The binder covers a mostly helical surface of a rubrerythrin diiron-binding domain-containing protein from Bacteroidota. Methionines, alanines and a phenylalanine form a nonpolar patch there, with charged side chains around it and a short loop at one edge.

The target's sequence is: MINNNVLFRLSNLCIFETKKAMENKAAIDILKTAIIMEKRGQAMYEEVVEKTKSEDVKKIFRTMADEENMHAKFLGEQLKNLMNNNSFVKQDLHAAEMDESIISEILTDKITSEISGAGFEAAAIGAAIDMETKSIEVYRKRAEESNDQNEKDLFNWLADWEKGHYEVLNKLDQELKESIWNDNQFFPF

The starting design, a 67-residue minibinder, is: MDELLRRIFDAIVELFEDAGGDPERRREAAAFFRALFEFWSDPDADEEDLDDLLDELEEVLERRRRR

Folding the sequences together gives this model.
């Protein structure tokens, strides 16, 4: 014998659980997609490392590849917890900064003299900028749309990392373009 | 999939080596490289898309070798 208050509560629990299940499925899909993006970025950067003859480009892309791997690890932790416990957990999100010694080397005239011209390394830097720009947009948008502070914190943290990558790559790209432009202005050489 | 990526990178490196200082050939190699990044970073892209890219690369390289 079920009274009207119990029926009302059971009906509301069913609606709530259905809506929660739909939200979790969407979040699971977004986390899986983000992991794919991170692992594919890592693989691209690792191939640049293997093919380049520039030791400084190798250091930059190796560092970025290692950081993409770390991002996938943090995403995987949230995915696992969401699948097992239907919740996001608070993570220990470290400051999003590249190694300062590598940044110093990137911003020297030496690296631009090693990779000046429209070669493989310049093309890799340009393509990486496009990839990082897309990642920033995806992660910022997910953080804005999320209703869970732990998810927001993760995706904003990821976006901050990718912005750091973008800024380094963009500075290199700008210096390469300025070098090519200045050389052309000194024609006839 | 990893082997396919490696083969495409090898072909792109060869295009850059073949291009030397020729600006048009450098732009062509760079365009393939950007296409690779675009396809590879798309979680919905599949092996057929990358096979097609490799086929186009190999056609260009074959054309260059006949000279």
């Amino acid at each position: 014998m079920i009274n009207n208050n119990v029926l009302f509560r059971l009906s509301n629990l069913c609606i709530f659980e259905t809506k929660k299940a739909m939200e979790n499925k969407a979040a699971i899909d977004i986390l899986k997609t983000a992991i794919i993006m991170e692992k594919r970025g890592q693989a691209m950067y690792e191939e640049v490392v293997e093919k380049t003859k520039s030791e400084d480009v190798k250091k930059i892309f190796r560092t970025m590849a290692d950081e993409e791997n770390m991002h996938a690890k943090f995403l995987g932790e949230q995915l696992k917890n969401l699948m097992n416990n239907n919740s996001f957990v608070k993570q220990d999100l470290h400051a999003a900064e590249m190694d300062e010694s590598i940044i110093s080397e990137i911003l020297t005239d030496k690296i631009t003299s090693e990779i000046s011209g429209a070669g493989f390394e310049a093309a890799a830097i340009g393509a990486a900028i496009d990839m990082e720009t897309k990642s920033i947009e995806v992660y910022r948008k997910r953080a804005e749309e999320s209703n869970d502070q732990n998810e927001k914190d993760l995706f904003n943290w990821l976006a901050d990392w990718e912005k750091g990558h973008y800024e380094v790559l963009n500075k290199l790209d700008q210096e390469l373009k300025e070098s090519i432009w200045n050389d052309n202005q000194f024609f006839p050489f | 999939m990893d082997e396919l990526l490696r083969r495409i990178f090898d072909a792109i490196v060869e295009l850059f080596e073949d291009a030397g200082g020729d600006p048009e050939r450098r732009r062509e190699a760079a365009a393939f490289f950007r296409a690779l990044f675009e396809f590879w970073s798309d979680p919905d892209a599949d092996e057929e898309d990358l096979d097609d890219l490799l086929d186009e690369l190999e056609e260009v390289l074959e054309r260059r070798r006949r000279r």

All structures and outcomes here come from computational prediction, and none is measured. Substitutions are always in the binder, and each design is compared with the reference, the best design so far.

Q: How would the binder fare with leucine 5 to arginine, phenylalanine 9 to leucine, phenylalanine 37 to leucine and serine 41 to leucine?

A: Likely far worse than the reference. In the first helix, Arg5 gives up contact with target Ala43 and Glu47 and brings a like charge near target Arg40. Leu9 no longer reaches target Met44, Val48 or Phe120. In the second helix, Leu37 loses target Met44 and Ala128, while Leu41 settles against target Met131. Repulsion and thinner nonpolar coverage probably both count.

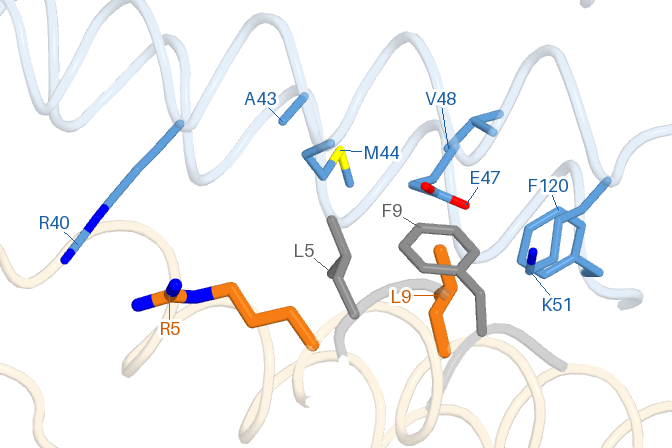
Phenylalanine 9 to leucine and leucine 5 to arginine near target Arg40, Met44 and Phe120, with old side chains gray, new ones orange and target residues blue. Here and below, any dashes link polar atoms that lie close in one sampled model; the text follows the consensus of the predictions, so the two can differ.

Q: Would aspartate 10 to methionine with arginine 26 to valine make a stronger or weaker candidate?

A: Weaker, the prediction suggests. Met10 replaces a salt bridge to target Lys51 with simple contact, and Val26 meets target Ala118 as the arginine does. Either substitution could be responsible.

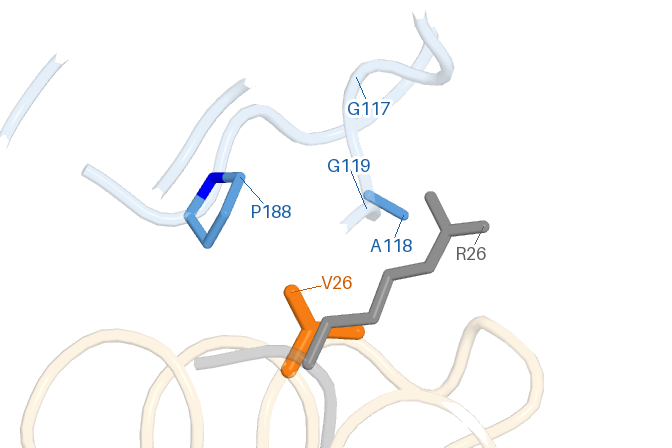
Arginine 26 to valine beside target Ala118 and Gly119.

Q: Is a design with aspartate 10 to histidine and alanine 30 to tryptophan a stronger or weaker binder?

A: Much weaker, as modelled. His10 hydrogen-bonds to target Lys51 in place of the salt bridge. Ala30 only grazes target Ala123, whereas Trp30 presses against it and target Pro188. The binder shifts, and its Leu5 and Leu36 lose their contacts, suggesting that the large ring pushes it out of position.

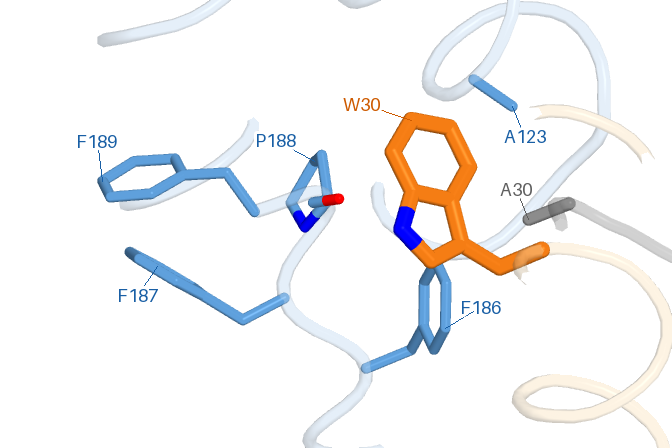
Alanine 30 to tryptophan near target Ala123 and Pro188.

Q: Do alanine 30 to tryptophan, phenylalanine 37 to isoleucine, tryptophan 40 to glutamine and proline 43 to serine together enhance affinity, reduce it or leave it unchanged?

A: They sharply reduce predicted affinity, and no reliable bound arrangement emerges. In the reference, binder Phe37 and Trp40 both cover target Met44, Trp40 hydrogen-bonds with target Arg40, and binder Pro43 rests on target Thr33. Removing both aromatic rings while enlarging position 30 plausibly undoes the fit.

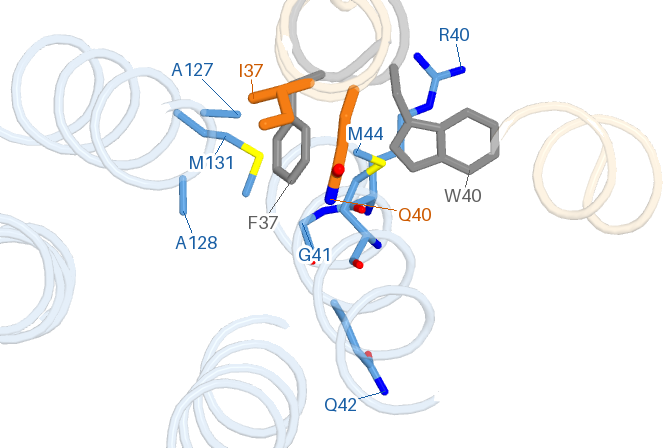
Tryptophan 40 to glutamine and phenylalanine 37 to isoleucine, laid onto the earlier design's pose near target Arg40, Met44 and Met131.

Q: Is a design with leucine 5 to histidine, glutamate 17 to tryptophan, alanine 30 to tyrosine and glutamate 38 to lysine worth pursuing?

A: No, it is predicted to bind far worse, and its placement is uncertain. Binder Glu17 has no lasting contact to lose, but His5 replaces a nonpolar contact, Lys38 could repel nearby target Lys134, and position 30 again carries a bulky ring.

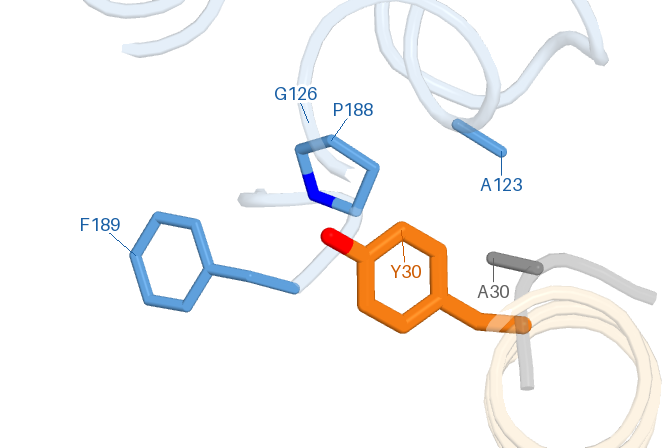
Alanine 30 to tyrosine near target Ala123 and Pro188.

Q: With phenylalanine 9 to tyrosine and phenylalanine 16 to tyrosine, how would the binder compare?

A: Likely far worse than the reference. Tyr9 hydrogen-bonds to the backbone of target Met44 but loses its nonpolar contact with that residue and target Val48. Tyr16 keeps target Gly119, Phe120 and Ala123. A buried hydroxyl must shed its water, and the new bond may not repay that cost.

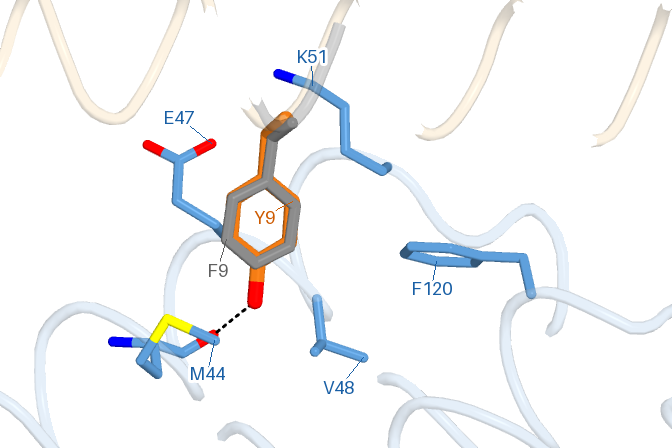
Phenylalanine 9 to tyrosine among target Met44, Val48 and Phe120.

Q: Would leucine 36 to arginine with alanine 45 to proline give a stronger or weaker candidate?

A: Far weaker, it seems, with no dependable model of the complex. Binder Leu36 lies against target Met44, a poor setting for a charge. Proline may also distort the binder's loop where Ala45 brushes target Arg40.

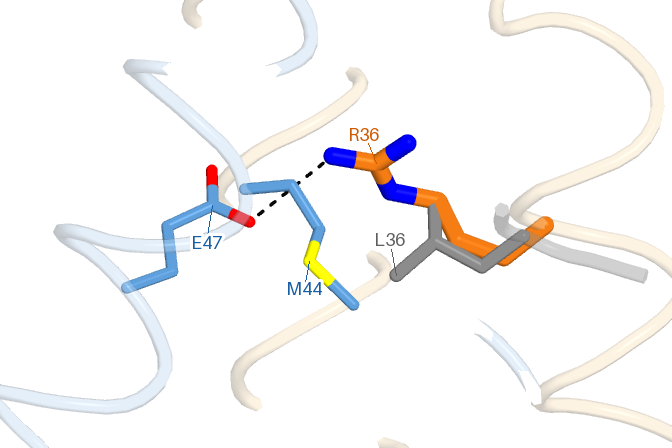
Leucine 36 to arginine near target Met44 and Glu47.

Q: Is the binder stronger or weaker with phenylalanine 9 to methionine and aspartate 10 to serine?

A: Stronger, by prediction, and this design becomes the reference. Met9 loses target Met44 but retains target Glu47, Val48, Lys51 and Phe120. Ser10 scarcely reaches Lys51, so that salt bridge appears dispensable. Flexible methionine may suit this site better than a rigid ring, though neither substitution is tested alone.

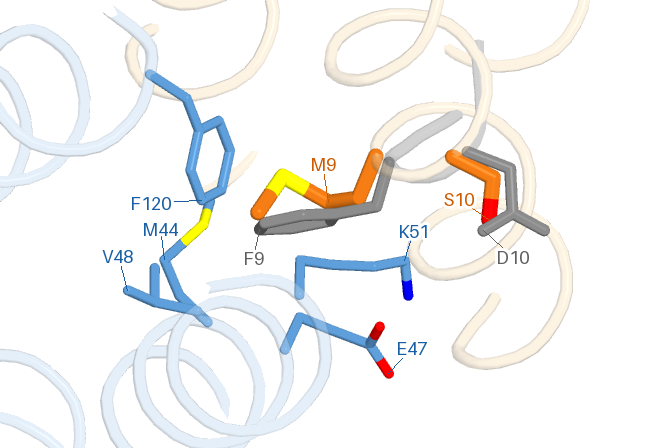
Phenylalanine 9 to methionine and aspartate 10 to serine near target Val48, Lys51 and Phe120.

Q: Is the combination of arginine 6 to tryptophan, glutamate 17 to arginine, phenylalanine 37 to tyrosine and proline 43 to leucine affinity-enhancing, affinity-reducing or neutral?

A: Strongly affinity-reducing in the prediction. Trp6 and Leu43 keep their respective partners, target Glu47 and Thr33, and Arg17 finds none. Tyr37 hydrogen-bonds to the backbone of target Asp130 but leaves target Ala127. The hydroxyl may draw the ring off the nonpolar patch.

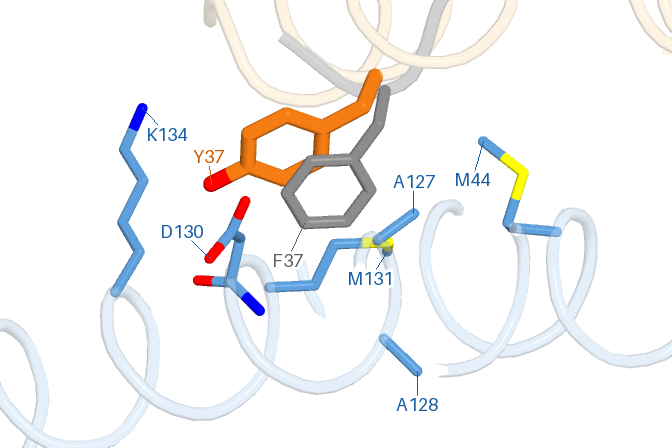
Phenylalanine 37 to tyrosine near target Ala127, Asp130 and Met131.

Q: Is proline 23 to arginine with phenylalanine 33 to methionine worth pursuing?

A: Yes, it is expected to bind better, and both substitutions carry forward. Position 23 makes no lasting target contact either way, and Met33 meets target Phe120, Ala123 and Ala124 just as the phenylalanine does. The contacts leave the gain unexplained.

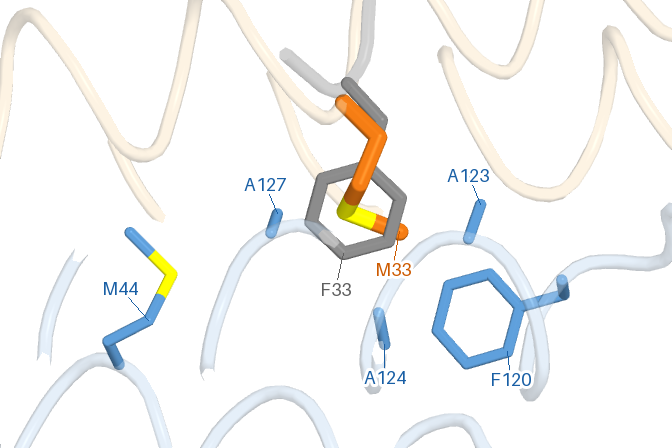
Phenylalanine 33 to methionine beside target Phe120, Ala123 and Ala124.

Q: How would the binder fare carrying methionine 9 to alanine and phenylalanine 16 to valine?

A: Likely far worse than the reference, and it cannot be placed reliably. Binder Met9 and Phe16 both touch target Phe120, and shortening them probably leaves that ring poorly covered.

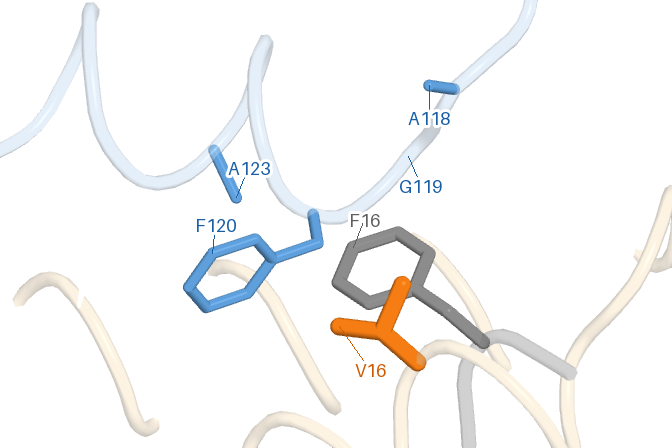
Phenylalanine 16 to valine near target Gly119, Phe120 and Ala123.

Q: Would leucine 36 to tyrosine with alanine 45 to isoleucine be a stronger or weaker candidate?

A: Weaker, the modelling suggests. Tyr36 still meets target Met44, Ile45 gains a backbone hydrogen bond to target Arg40, and binder Phe37 reaches target Tyr45. However, binder Leu5 loses target Ala43, Met44 and Glu47, perhaps because the larger ring displaces it.

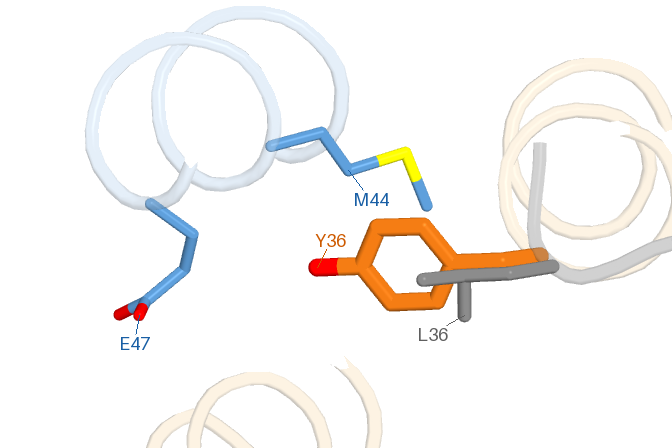
Leucine 36 to tyrosine beside target Met44 and Glu47.

Q: Is the binder stronger or weaker with methionine 9 to tyrosine, phenylalanine 16 to methionine, arginine 26 to leucine and tryptophan 40 to leucine?

A: It is predicted to be much weaker, with no trustworthy binding position. The substitutions alter both ends of the interface: positions 9, 16 and 26 around target Phe120 and Ala118, and the tryptophan against target Arg40, Ala43 and Met44. No single cause can be separated.

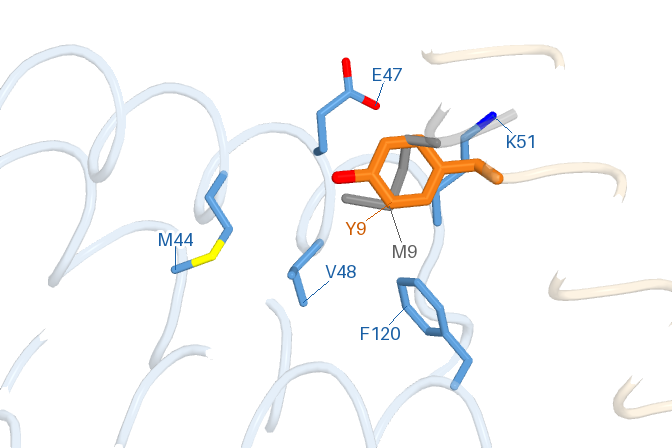
Methionine 9 to tyrosine near target Glu47, Lys51 and Phe120.

Q: Do phenylalanine 16 to tryptophan and glutamate 17 to tyrosine enhance affinity, reduce it or leave it unchanged?

A: They greatly reduce computed affinity. Trp16 adds contacts with target Ala118 and Phe189 and a hydrogen bond to the Ala118 backbone, while Tyr17 newly reaches target Phe120. Yet binder Met9 and Met33 both lose Phe120, so the added bulk seems to displace more useful contacts.

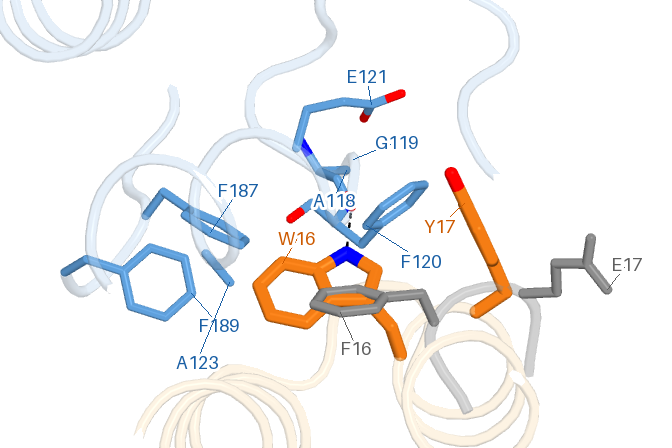
Phenylalanine 16 to tryptophan and glutamate 17 to tyrosine near target Ala118, Phe120 and Phe189.

Q: Is arginine 34 to lysine with leucine 36 to valine worth pursuing?

A: Not for predicted binding, which is about unchanged, so the reference stays. Lys34 preserves the salt bridge to target Asp130, and Val36 still touches target Met44. Both retain the chemistry of the residues they replace.

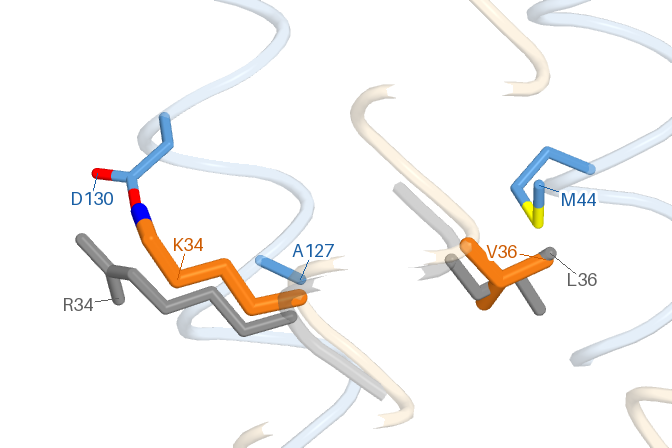
Arginine 34 to lysine and leucine 36 to valine near target Asp130 and Met44.

Q: With arginine 26 to tyrosine and leucine 36 to glutamine, how would the binder compare?

A: Likely worse than the reference. Tyr26 trades target Ala118 for Gly119 and Phe186. Gln36 stays against target Met44, but its polar amide is probably a poorer partner for methionine than leucine or valine.

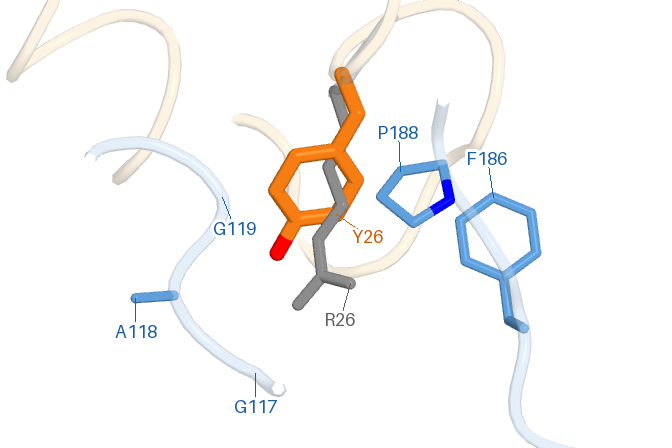
Arginine 26 to tyrosine near target Ala118, Gly119 and Phe186.

Q: Would arginine 26 to leucine, arginine 27 to alanine, serine 41 to threonine and aspartate 42 to asparagine give a stronger or weaker candidate?

A: Stronger, the prediction suggests, and this becomes the reference. Leu26 only skims target Ala118, and position 27 remains without a partner. Thr41 keeps target Met131, and Asn42 keeps the backbone hydrogen bond to target Arg40. Binder Trp40 loses its bond to the Arg40 backbone, but binder Phe39 gains a backbone hydrogen bond to Arg40 and contact with it and target Met44. This local rearrangement may explain the gain.

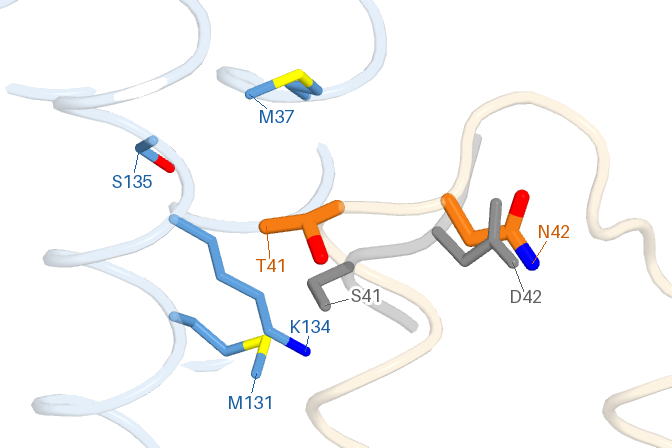
Serine 41 to threonine and aspartate 42 to asparagine near target Met37 and Met131.

This last design is the best overall, predicted to bind far better than the start and with a confidently modelled interface. Its sequence is: MDELLRRIMSAIVELFEDAGGDRERLAEAAAFMRALFEFWTNPDADEEDLDDLLDELEEVLERRRRR

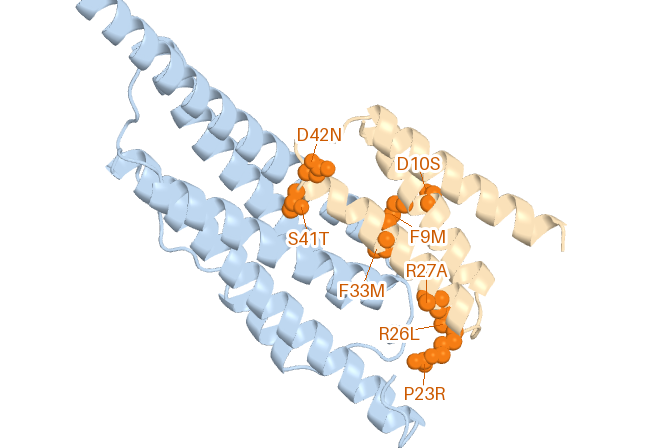
The final complex, with the target pale blue, the binder pale orange and side chains that differ from the start as orange spheres.

The predictions favor continuous nonpolar coverage of this target. Around target Phe120, that means methionines at binder positions 9 and 33, with Val13 and Phe16. Around target Met44 and Met131, it means binder Leu5, leucine or valine at 36, and aromatic Phe37, Phe39 and Trp40. At the rim, the favored design offers backbone hydrogen bonds to target Arg40 from positions 39, 42 and 45, and a positive side chain at 34 for target Asp130. A salt bridge to target Lys51 appears unnecessary.

Although substitutions are only tested in groups, the predictions argue against large rings at binder position 30, tyrosine at 9, 16 or 37, polar or bulky residues at 36, positive charge at 5, and shrinking or enlarging Phe16. New hydrogen bonds seem a poor trade when they cost existing nonpolar contacts.